Q: The target is a DNA transformation protein from Gallibacterium: MKKFTQTEINTAFISQKLTKLIGPVTVKSLFNGYGVFKNEHMFGIYQRKFFYIRATKEFAVLLLKLGATPCPYTSSSAAQYFHLPDEITQDDEKYRLYLNLSIAQVAYEKKRKKKKKQSQIRDLPNLSIKHERLLGRIGVRNVKEFKRRGPAKIFTQLKGIILIEGLGLYWKLVGALYLKHDSLLTREEKEEHLRLLNIALAQENYPQETL

The starting binder is an antibody Fv: VH: QVQLQQSDAELVKPGASVKISCKASGYGLLFSLWHWVKQKPEQGLEWIGYIALQNPVVKYNEKFKGKATLTADKSSSTAYMQLNSLTSEDSAVYFCKMVPFDYWGQGTTLTVSS VL: DIVMTQSQKFMSTSLGNRVSVTCKASQNVRNSLAWFQQKPGQSPKTLIYSASKRESGVPDRFTGSGSGTDFTLTINNVQSEDLAEYFCQQSFGSPDTFGGGTKLEIK

Predicted complex (target, then binder):
């Protein structure tokens, strides 16, 4: 007898509905809610019985004019997700249109971010010119070196030169590695990178961290 | 800050075809919906359909299926409408309109004369 | 098809007056209703979307009201530049459909 995961149980309704409209989707746990994926790109968030789709720029304006509401838990303009009104979600043709536009926009954004991010650390998600200067102080001056060292070693080295409170900066670094806003990190990603961080912290005699 | 520039007026014979263009200037709007509207004097406005440029989804008013064909070129940010088997009933001003910003092209006058 | 009816084809008014242009849908279109202004020889211009929301740059003397089947565009303090034809459009049902228009004259 196959047992369903808690994620599969909690998302069965939305996953089944979306599958009928756009074919198979996959769902992964986020820190707050669930990420919904098509063609390995996260285009949606399911949280507290509301489903939100990714939209930015002109597409976000379109959805807002149609009466869509922004997800309250994604505060960055780079992490904009919208709940569609019933008049759209109850019309399969319209719903399919906007679902497919959201999926296409995510694929387009991912492709363009690949081109840009090879330039500078300040161009990575979650990071700014201030972060680029800070990483430069520990010898991390380009994206290639950032990837080679990884967030865990970088964070541990930064603890040696600045006061860091909590894991906020760490999640920004992990998100930058995955080319996504830190609020969109899955639970699995956070658990993996917390494990890696704790290994690096132990090697430098720093206290262990928890979620 | 986006302007829609349509192709020039056309004078054509019945039975011919015409292809009207609508080009967006300025910042590219790949995820907008591009609508086409027909306006005849004294008969008001009729919606022809729309095209979404990215994954070209085309929706037609059933009245215009077979008459109109909507296409697009993403690289030039240009939408096209081809009208086939022209008759005097196709004489009108045709507008493109970009949603969500609700920009309108200047209109293209089509005259079909025998 | 959803039929959009503007029962008055012509309206006359004086500067400074209030006028109301009405639009009736043959079916419930909820709030998926827009109002357009078209001046002679020009492209249409959106005034109102979602029945009551003013498009960017539209003066606040233009207001939209109604939902479902009965909609009204109200023009307060009519100005000379308001000489135009006004159309409603529904986008709830396919195909999108327009009202027949109302021409506003200024005495």
């Amino acid at each position: 007898m196959k047992k369903f995961t808690q994620t599969e149980i909690n998302t069965a309704f939305i996953s089944q509905k979306l599958t009928k409209l756009i074919g198979p989707v996959t769902v992964k746990s986020l820190f707050n809610g669930y990420g919904v994926f098509k063609n390995e790109h996260m285009f949606g968030i399911y949280q507290r019985k509301f489903f939100y789709i990714r939209a930015t720029k002109e597409f976000a304006v379109l959805l807002l004019k149609l009466g869509a509401t922004p997800c309250p838990y994604t505060s960055s303009s780079a992490a904009q997700y919208f709940h569609l009104p019933d008049e759209i979600t109850q019309d399969d043709e319209k719903y399919r249109l906007y679902l497919n536009l959201s999926i296409a926009q995510v694929a387009y954004e991912k492709k363009r971010k690949k081109k840009k991010k090879q330039s500078q650390i300040r161009d990575l998600p979650n990071l700014s010119i201030k972060h680029e200067r800070l990483l430069g102080r520990i010898g991390v001056r380009n994206v290639k070196e950032f990837k080679r060292r990884g967030p865990a070693k970088i964070f541990t080295q930064l603890k040696g030169i600045i006061l860091i409170e909590g894991l906020g900066l760490y999640w920004k670094l992990v998100g930058a590695l995955y080319l996504k806003h830190d609020s969109l990190l899955t639970r699995e990603e956070k658990e993996e990178h917390l494990r890696l961080l704790n290994i690096a912290l132990a090697q430098e005699n720093y206290p262990q961290e928890t979620l | 800050q986006v302007q829609l520039q349509q192709s020039d007026a056309e004078l054509v014979k019945p039975g011919a075809s015409v292809k009207i263009s609508c080009k967006a200037s300025g910042y590219g709007l790949l995820f907008s919906l591009w609508h086409w509207v027909k306006q005849k004097p004294e008969q008001g406005l009729e919606w022809i359909g729309y095209i979404a440029l990215q994954n070209p989804v085309v929706k037609y008013n059933e009245k215009f299926k077979g008459k109109a064909t909507l296409t697009a070129d993403k690289s030039s940010s240009t939408a096209y409408m081809q009208l086939n088997s022209l008759t005097s009933e196709d004489s009108a001003v045709y507008f493109c309109k970009m949603v969500p910003f609700d920009y309108w092209g200047q209109g293209t006058t089509l005259t079909v004369s025998s | 098809d959803i039929v959009m009816t503007q029962s008055q084809k012509f309206m006359s008014t004086s500067l400074g007056n209030r006028v109301s242009v009405t639009c009736k849908a043959s079916q419930n279109v909820r709030n998926s209703l827009a109002w357009f202004q078209q001046k002679p020889g020009q492209s249409p211009k959106t005034l109102i979307y979602s029945a009551s929301k003013r498009e960017s740059g539209v003066p606040d003397r233009f207001t939209g009201s109604g939902s479902g089947t009965d909609f009204t565009l109200t023009i307060n303090n009519v100005q000379s530049e308001d000489l135009a034809e006004y159309f409603c459009q529904q986008s709830f049902g396919s195909p999108d459909t327009f009202g027949g228009g109302t021409k506003l004259e200024i005495k």

Where do they meet?

A: On target helices, around E58 to K65 and E87 to Y108. H: and L: mark the antibody's heavy and light chains, unprefixed residues are the target's, and numbering is sequential along each chain. All structures and binding effects here are computed, not measured. Each step modifies the reference, meaning the best design so far.

Q: What do H:L33Y, H:V99I and L:R30L do?

A: Predicted affinity falls sharply. In the reference, H:L33 in CDR-H1 rests against L62, H:V99 in CDR-H3 grazes it, and L:R30 in CDR-L1 forms a salt bridge with E87. The variant cannot be placed reliably, so crowding near L62 and the lost charge are only possible causes.

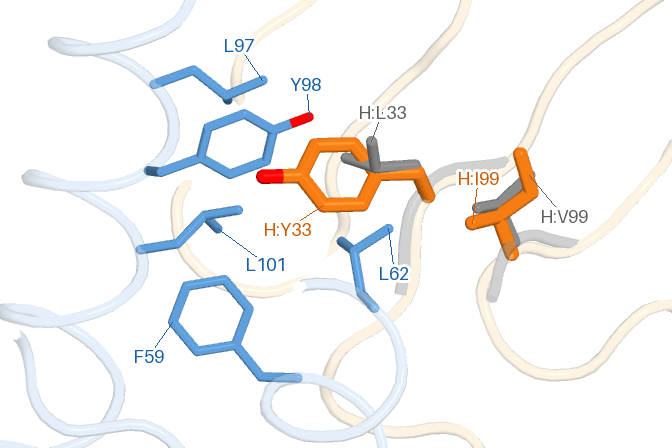
H:L33Y and H:V99I overlaid on the earlier complex near L62, L97 and L101, with old side chains gray, new ones orange and target residues blue. Dashes in these pictures mark polar contacts in a single prediction; the description keeps to bonds found in a majority of the models.

Q: And H:V57T with H:F101Y?

A: Predicted binding is improved, making this the reference. Position H:57 in CDR-H2 still meets L97, and the ring at H:101 in CDR-H3 still lies against E58 and V61. Each substitution adds a hydroxyl while largely preserving shape, but the unchanged contacts leave the gain unexplained.

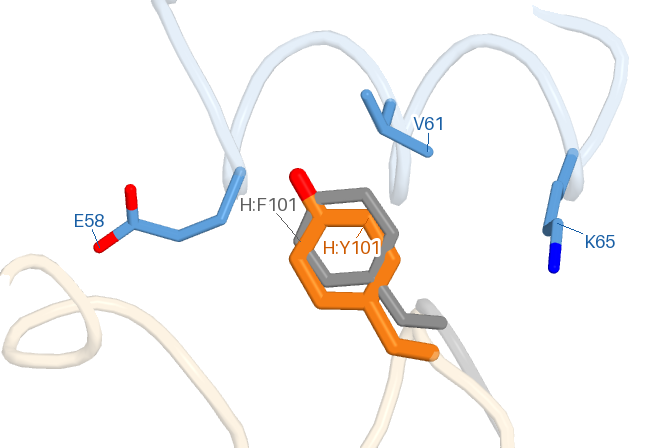
H:F101Y with E58, V61 and K65.

Q: What about H:L29A, H:L33S and H:V99T?

A: These are expected to reduce affinity greatly. H:L29 in CDR-H1 and H:V99 make only glancing contacts, whereas H:L33 now sits against both L62 and L97. Serine there would remove hydrophobic bulk, though without a dependable model of the complex this remains conjecture.

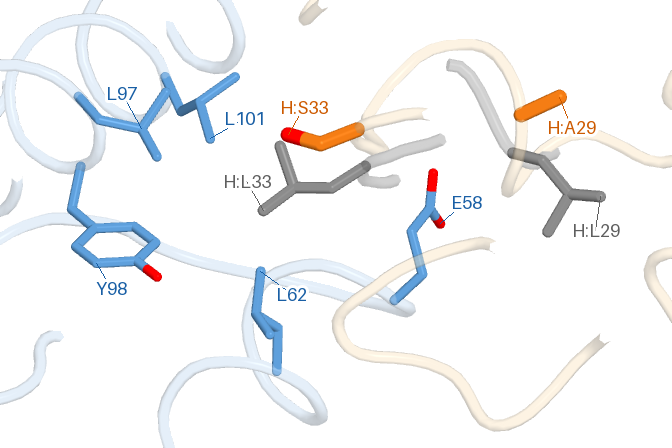
H:L33S and H:L29A overlaid on the earlier complex near E58, L62 and L97.

Q: How do H:T57V and L:E55D compare?

A: The pair is inferior by the score. The restored valine touches L97 as threonine does, and the shorter aspartate in CDR-L2 keeps the salt bridge to K65. Elsewhere, H:L29 settles against E58 while L:R30 loses its bridge to E87. The local contacts reveal no clear cause.

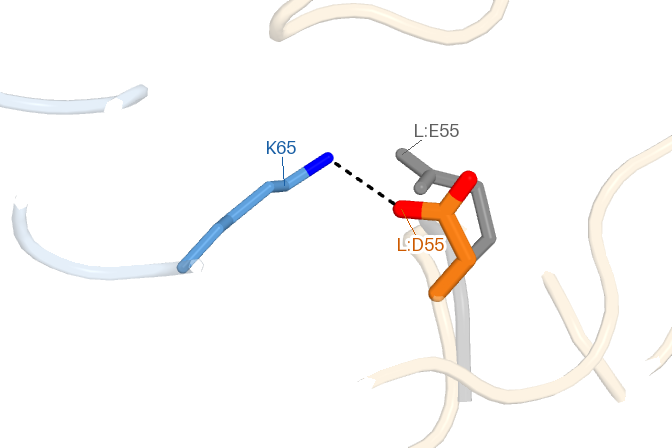
L:E55D beside K65.

Q: What follows from H:P100Q and L:N31Y?

A: Predicted binding is reduced. H:P100 in CDR-H3 fits against E58, V61 and L62, and its backbone hydrogen-bonds to K65. Glutamine keeps all but the E58 contact, yet the backbones of H:L30 and H:F31 in CDR-H1 also lose their hydrogen bonds to E58. Rigid proline may help seat both loops. Neither residue at L:31 in CDR-L1 engages the target steadily.

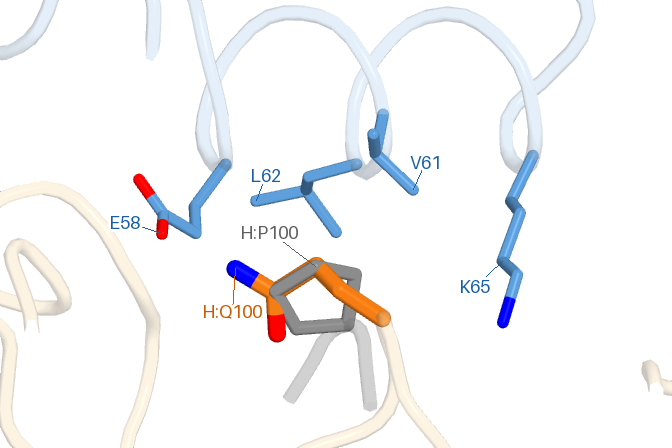
H:P100Q with E58, V61, L62 and K65.

Q: And H:G28L with L:F92W?

A: Predicted binding is essentially unchanged, so the reference stays. Tryptophan in CDR-L3 copies phenylalanine's contact with E87 and backbone hydrogen bond to K94, suggesting room for a larger ring. Leucine in CDR-H1 loses glycine's faint touch on E58. H:L29 moves against E58, and the L:R30 salt bridge drops out.

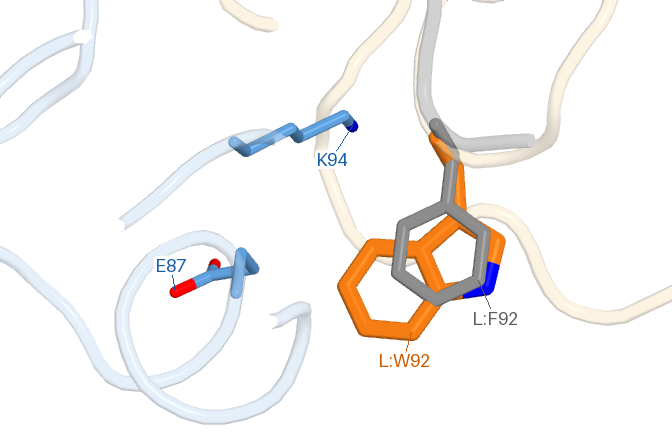
L:F92W beside E87 and K94.

Q: What happens with H:F31M and H:L33I?

A: Predicted affinity falls. H:F31 spans E58, A104, Q105 and Y108. Methionine gains F59 but gives up Y108, and the hydrogen bonds from both H:30 and H:31 to E58 disappear. Isoleucine trades L62 and L97 for L101. Both replacements are hydrophobic, so shape appears to matter too.

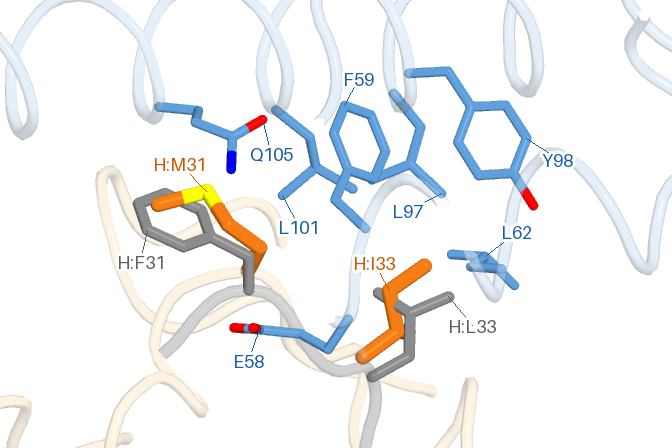
H:F31M and H:L33I among E58, F59, L62, L97, L101 and Q105.

Q: What of H:G28N and H:N55L?

A: They are predicted to boost binding and are carried forward. H:N55 in CDR-H2 only brushes A104, whereas leucine nestles against N100 and L101. That added hydrophobic contact is the likelier contributor, since H:N28 skims E58 just as glycine does. The gain comes despite losing the L:R30 salt bridge.

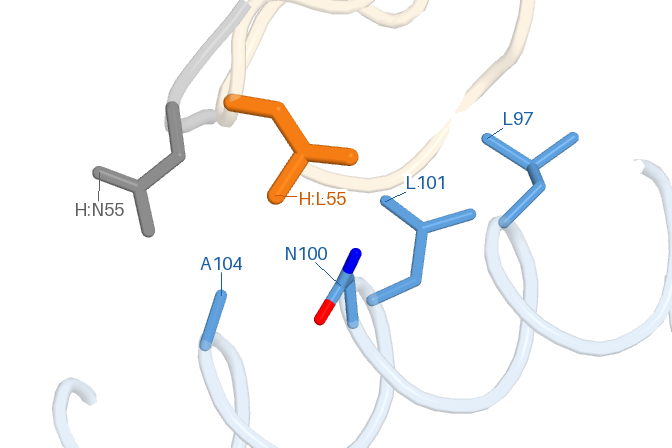
H:N55L with L97, N100, L101 and A104.

Q: And H:Q54F, H:V99L and L:N31K?

A: Predicted affinity rises, and all three enter the reference. In CDR-H2, glutamine's marginal contact with A104 gives way to a ring lying against A104 and Y108, a good match for a methyl group and an aromatic neighbour. H:L99 still only grazes L62, L:K31 finds no lasting partner, and L:R30 regains contact with E87. The ring plausibly helps, though its effect is not isolated.

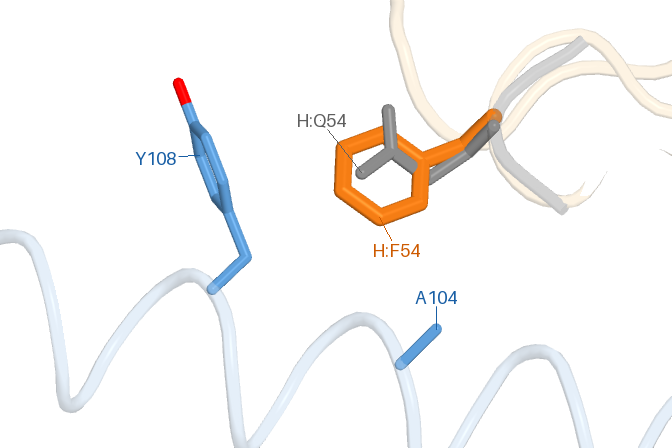
H:Q54F beside A104 and Y108.

Q: How do H:Y50N, H:F54Y and H:P100D fare?

A: Predicted binding is greatly reduced. Asparagine in CDR-H2 loses the hold of H:Y50 on L97, while H:Y54 preserves phenylalanine's contacts. Aspartate keeps L62 and the K65 hydrogen bond but leaves V61 and E58, whose like charge may repel it. Although CDR-H1 picks up F59 and Y98, its hydrogen bonds to E58 vanish.

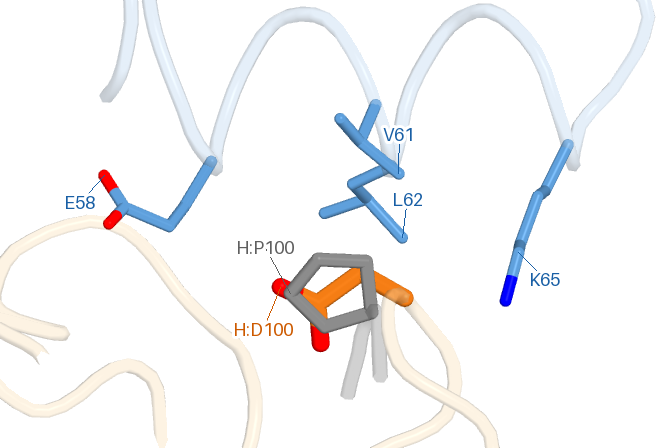
H:P100D with E58, V61, L62 and K65.

Q: What about H:L55S with H:P100I?

A: This variant is far inferior by the score. Small, polar serine lets go of N100 and L101. Isoleucine retains E58 and L62 but loses V61 and the K65 hydrogen bond. The antibody shifts, bringing H:F54 onto L101 and breaking the CDR-H1 hydrogen bonds to E58. Hydrophobicity alone seems unable to replace proline.

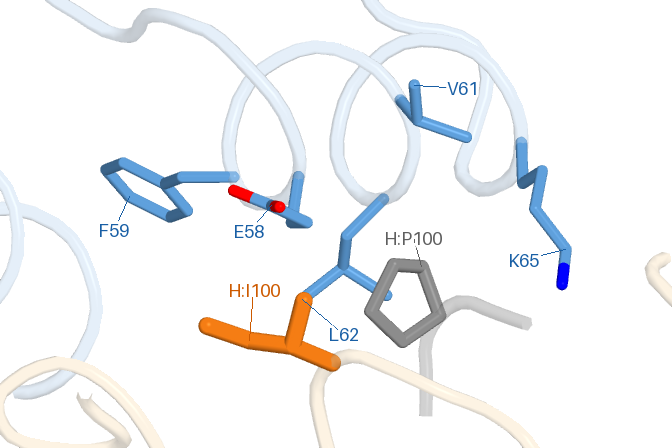
H:P100I with E58, V61, L62 and K65.

Q: And H:L33N with H:F54S?

A: Predicted affinity falls steeply. Asparagine leaves L62 and only skims L97, Y98 and L101, while serine loses Y108 and merely brushes L101 and A104. The CDR-H1 hydrogen bonds to E58 go as well. These polar groups probably cover the largely nonpolar surface poorly.

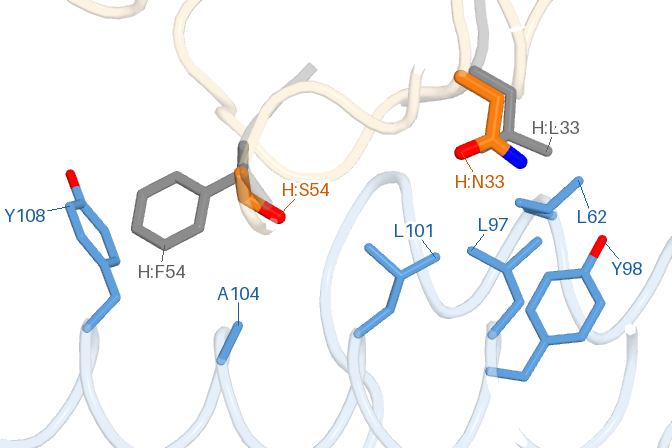
H:L33N and H:F54S among L62, L97, Y98, L101, A104 and Y108.

Q: What comes of H:L29H, H:F31S and L:Y49N?

A: They are predicted to diminish binding severely. They replace a leucine against E58, the ring reaching from E58 to Y108, and a framework tyrosine against K65. Losing two aromatic surfaces could be costly, but the modelled complex is too uncertain to show the new contacts.

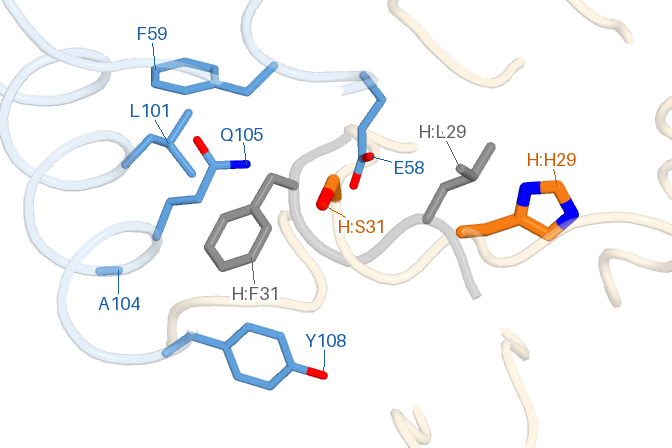
H:F31S and H:L29H overlaid on the earlier complex near E58, A104, Q105 and Y108.

Q: How about H:L55F and L:F92P?

A: Predicted binding is much reduced. Phenylalanine at H:55 keeps N100 but misses L101, perhaps fitting less closely than leucine. Proline at L:92 keeps the backbone hydrogen bond to K94 but no longer covers E87. Either loss could contribute.

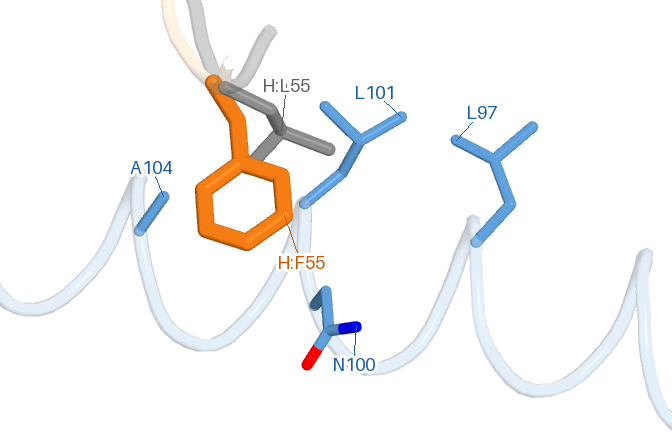
H:L55F with L97, N100, L101 and A104.

Q: And H:L30A, H:P100M and L:F92M?

A: These are expected to reduce affinity markedly. Alanine loses leucine's contact with Y108 and backbone bond to E58. H:M100 touches L66 instead of proline's partners, while H:F31 separates from E58 and H:L33 from L62. L:M92 preserves its contacts, which points toward the heavy chain substitutions.

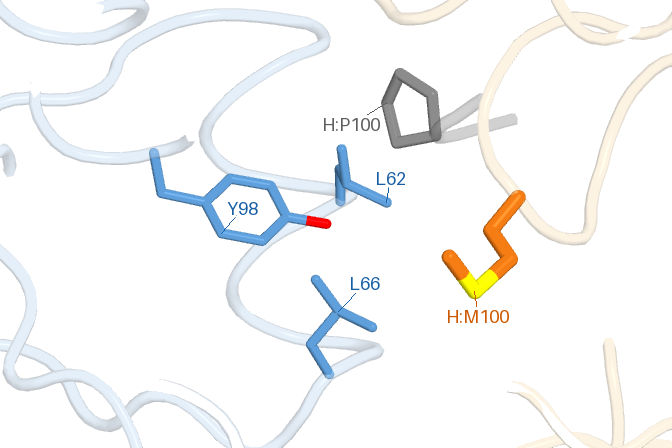
H:P100M near L62, L66 and Y98, with the earlier binder overlaid on the new complex.

Q: Which design is best overall?

A: The one carrying H:G28N, H:Q54F, H:N55L, H:V57T, H:V99L, H:F101Y and L:N31K. It is far superior to the start by the score, and its confidently modelled interface includes the salt bridge from L:R30 to E87.

Its sequence is: VH: QVQLQQSDAELVKPGASVKISCKASGYNLLFSLWHWVKQKPEQGLEWIGYIALFLPTVKYNEKFKGKATLTADKSSSTAYMQLNSLTSEDSAVYFCKMLPYDYWGQGTTLTVSS VL: DIVMTQSQKFMSTSLGNRVSVTCKASQNVRKSLAWFQQKPGQSPKTLIYSASKRESGVPDRFTGSGSGTDFTLTINNVQSEDLAEYFCQQSFGSPDTFGGGTKLEIK

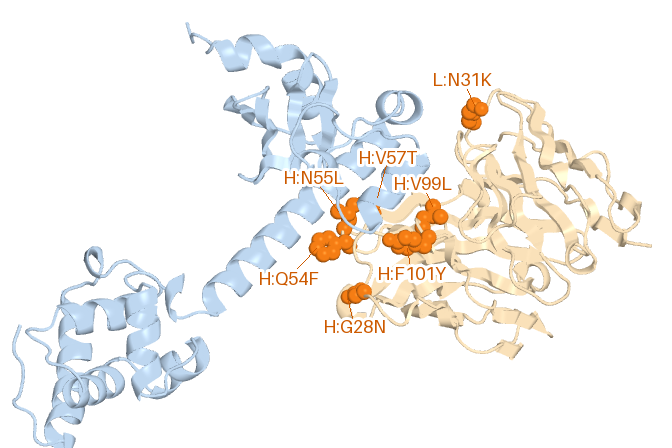
The final complex, with the target pale blue, the binder pale orange and side chains that differ from the start as orange spheres.

Q: What does this target want from a binder?

A: The predictions favor hydrophobic side chains of fitting shape along the helices: leucine at H:33 for L62 and L97, leucine at H:55 for N100 and L101, tyrosine at H:50 for L97, and H:L30, H:F31 and H:F54 around Y108. H:T57 and H:Y101 are favored as a pair.

They also favor proline at H:100, since every variant replacing it loses the H:F31 backbone hydrogen bond to E58. The best design meets K65 with L:Y49, L:S50 and L:E55, E87 with L:R30 and an aromatic L:92, E93 with H:K59, and K94 with the CDR-L3 backbone.

Because the substitutions come in groups, individual effects remain inferences. The pattern argues against small or polar residues at H:33, H:54 and H:55, against swapping H:L33 or H:F31 merely for another hydrophobe, and against anything that pulls CDR-H1 away from E58.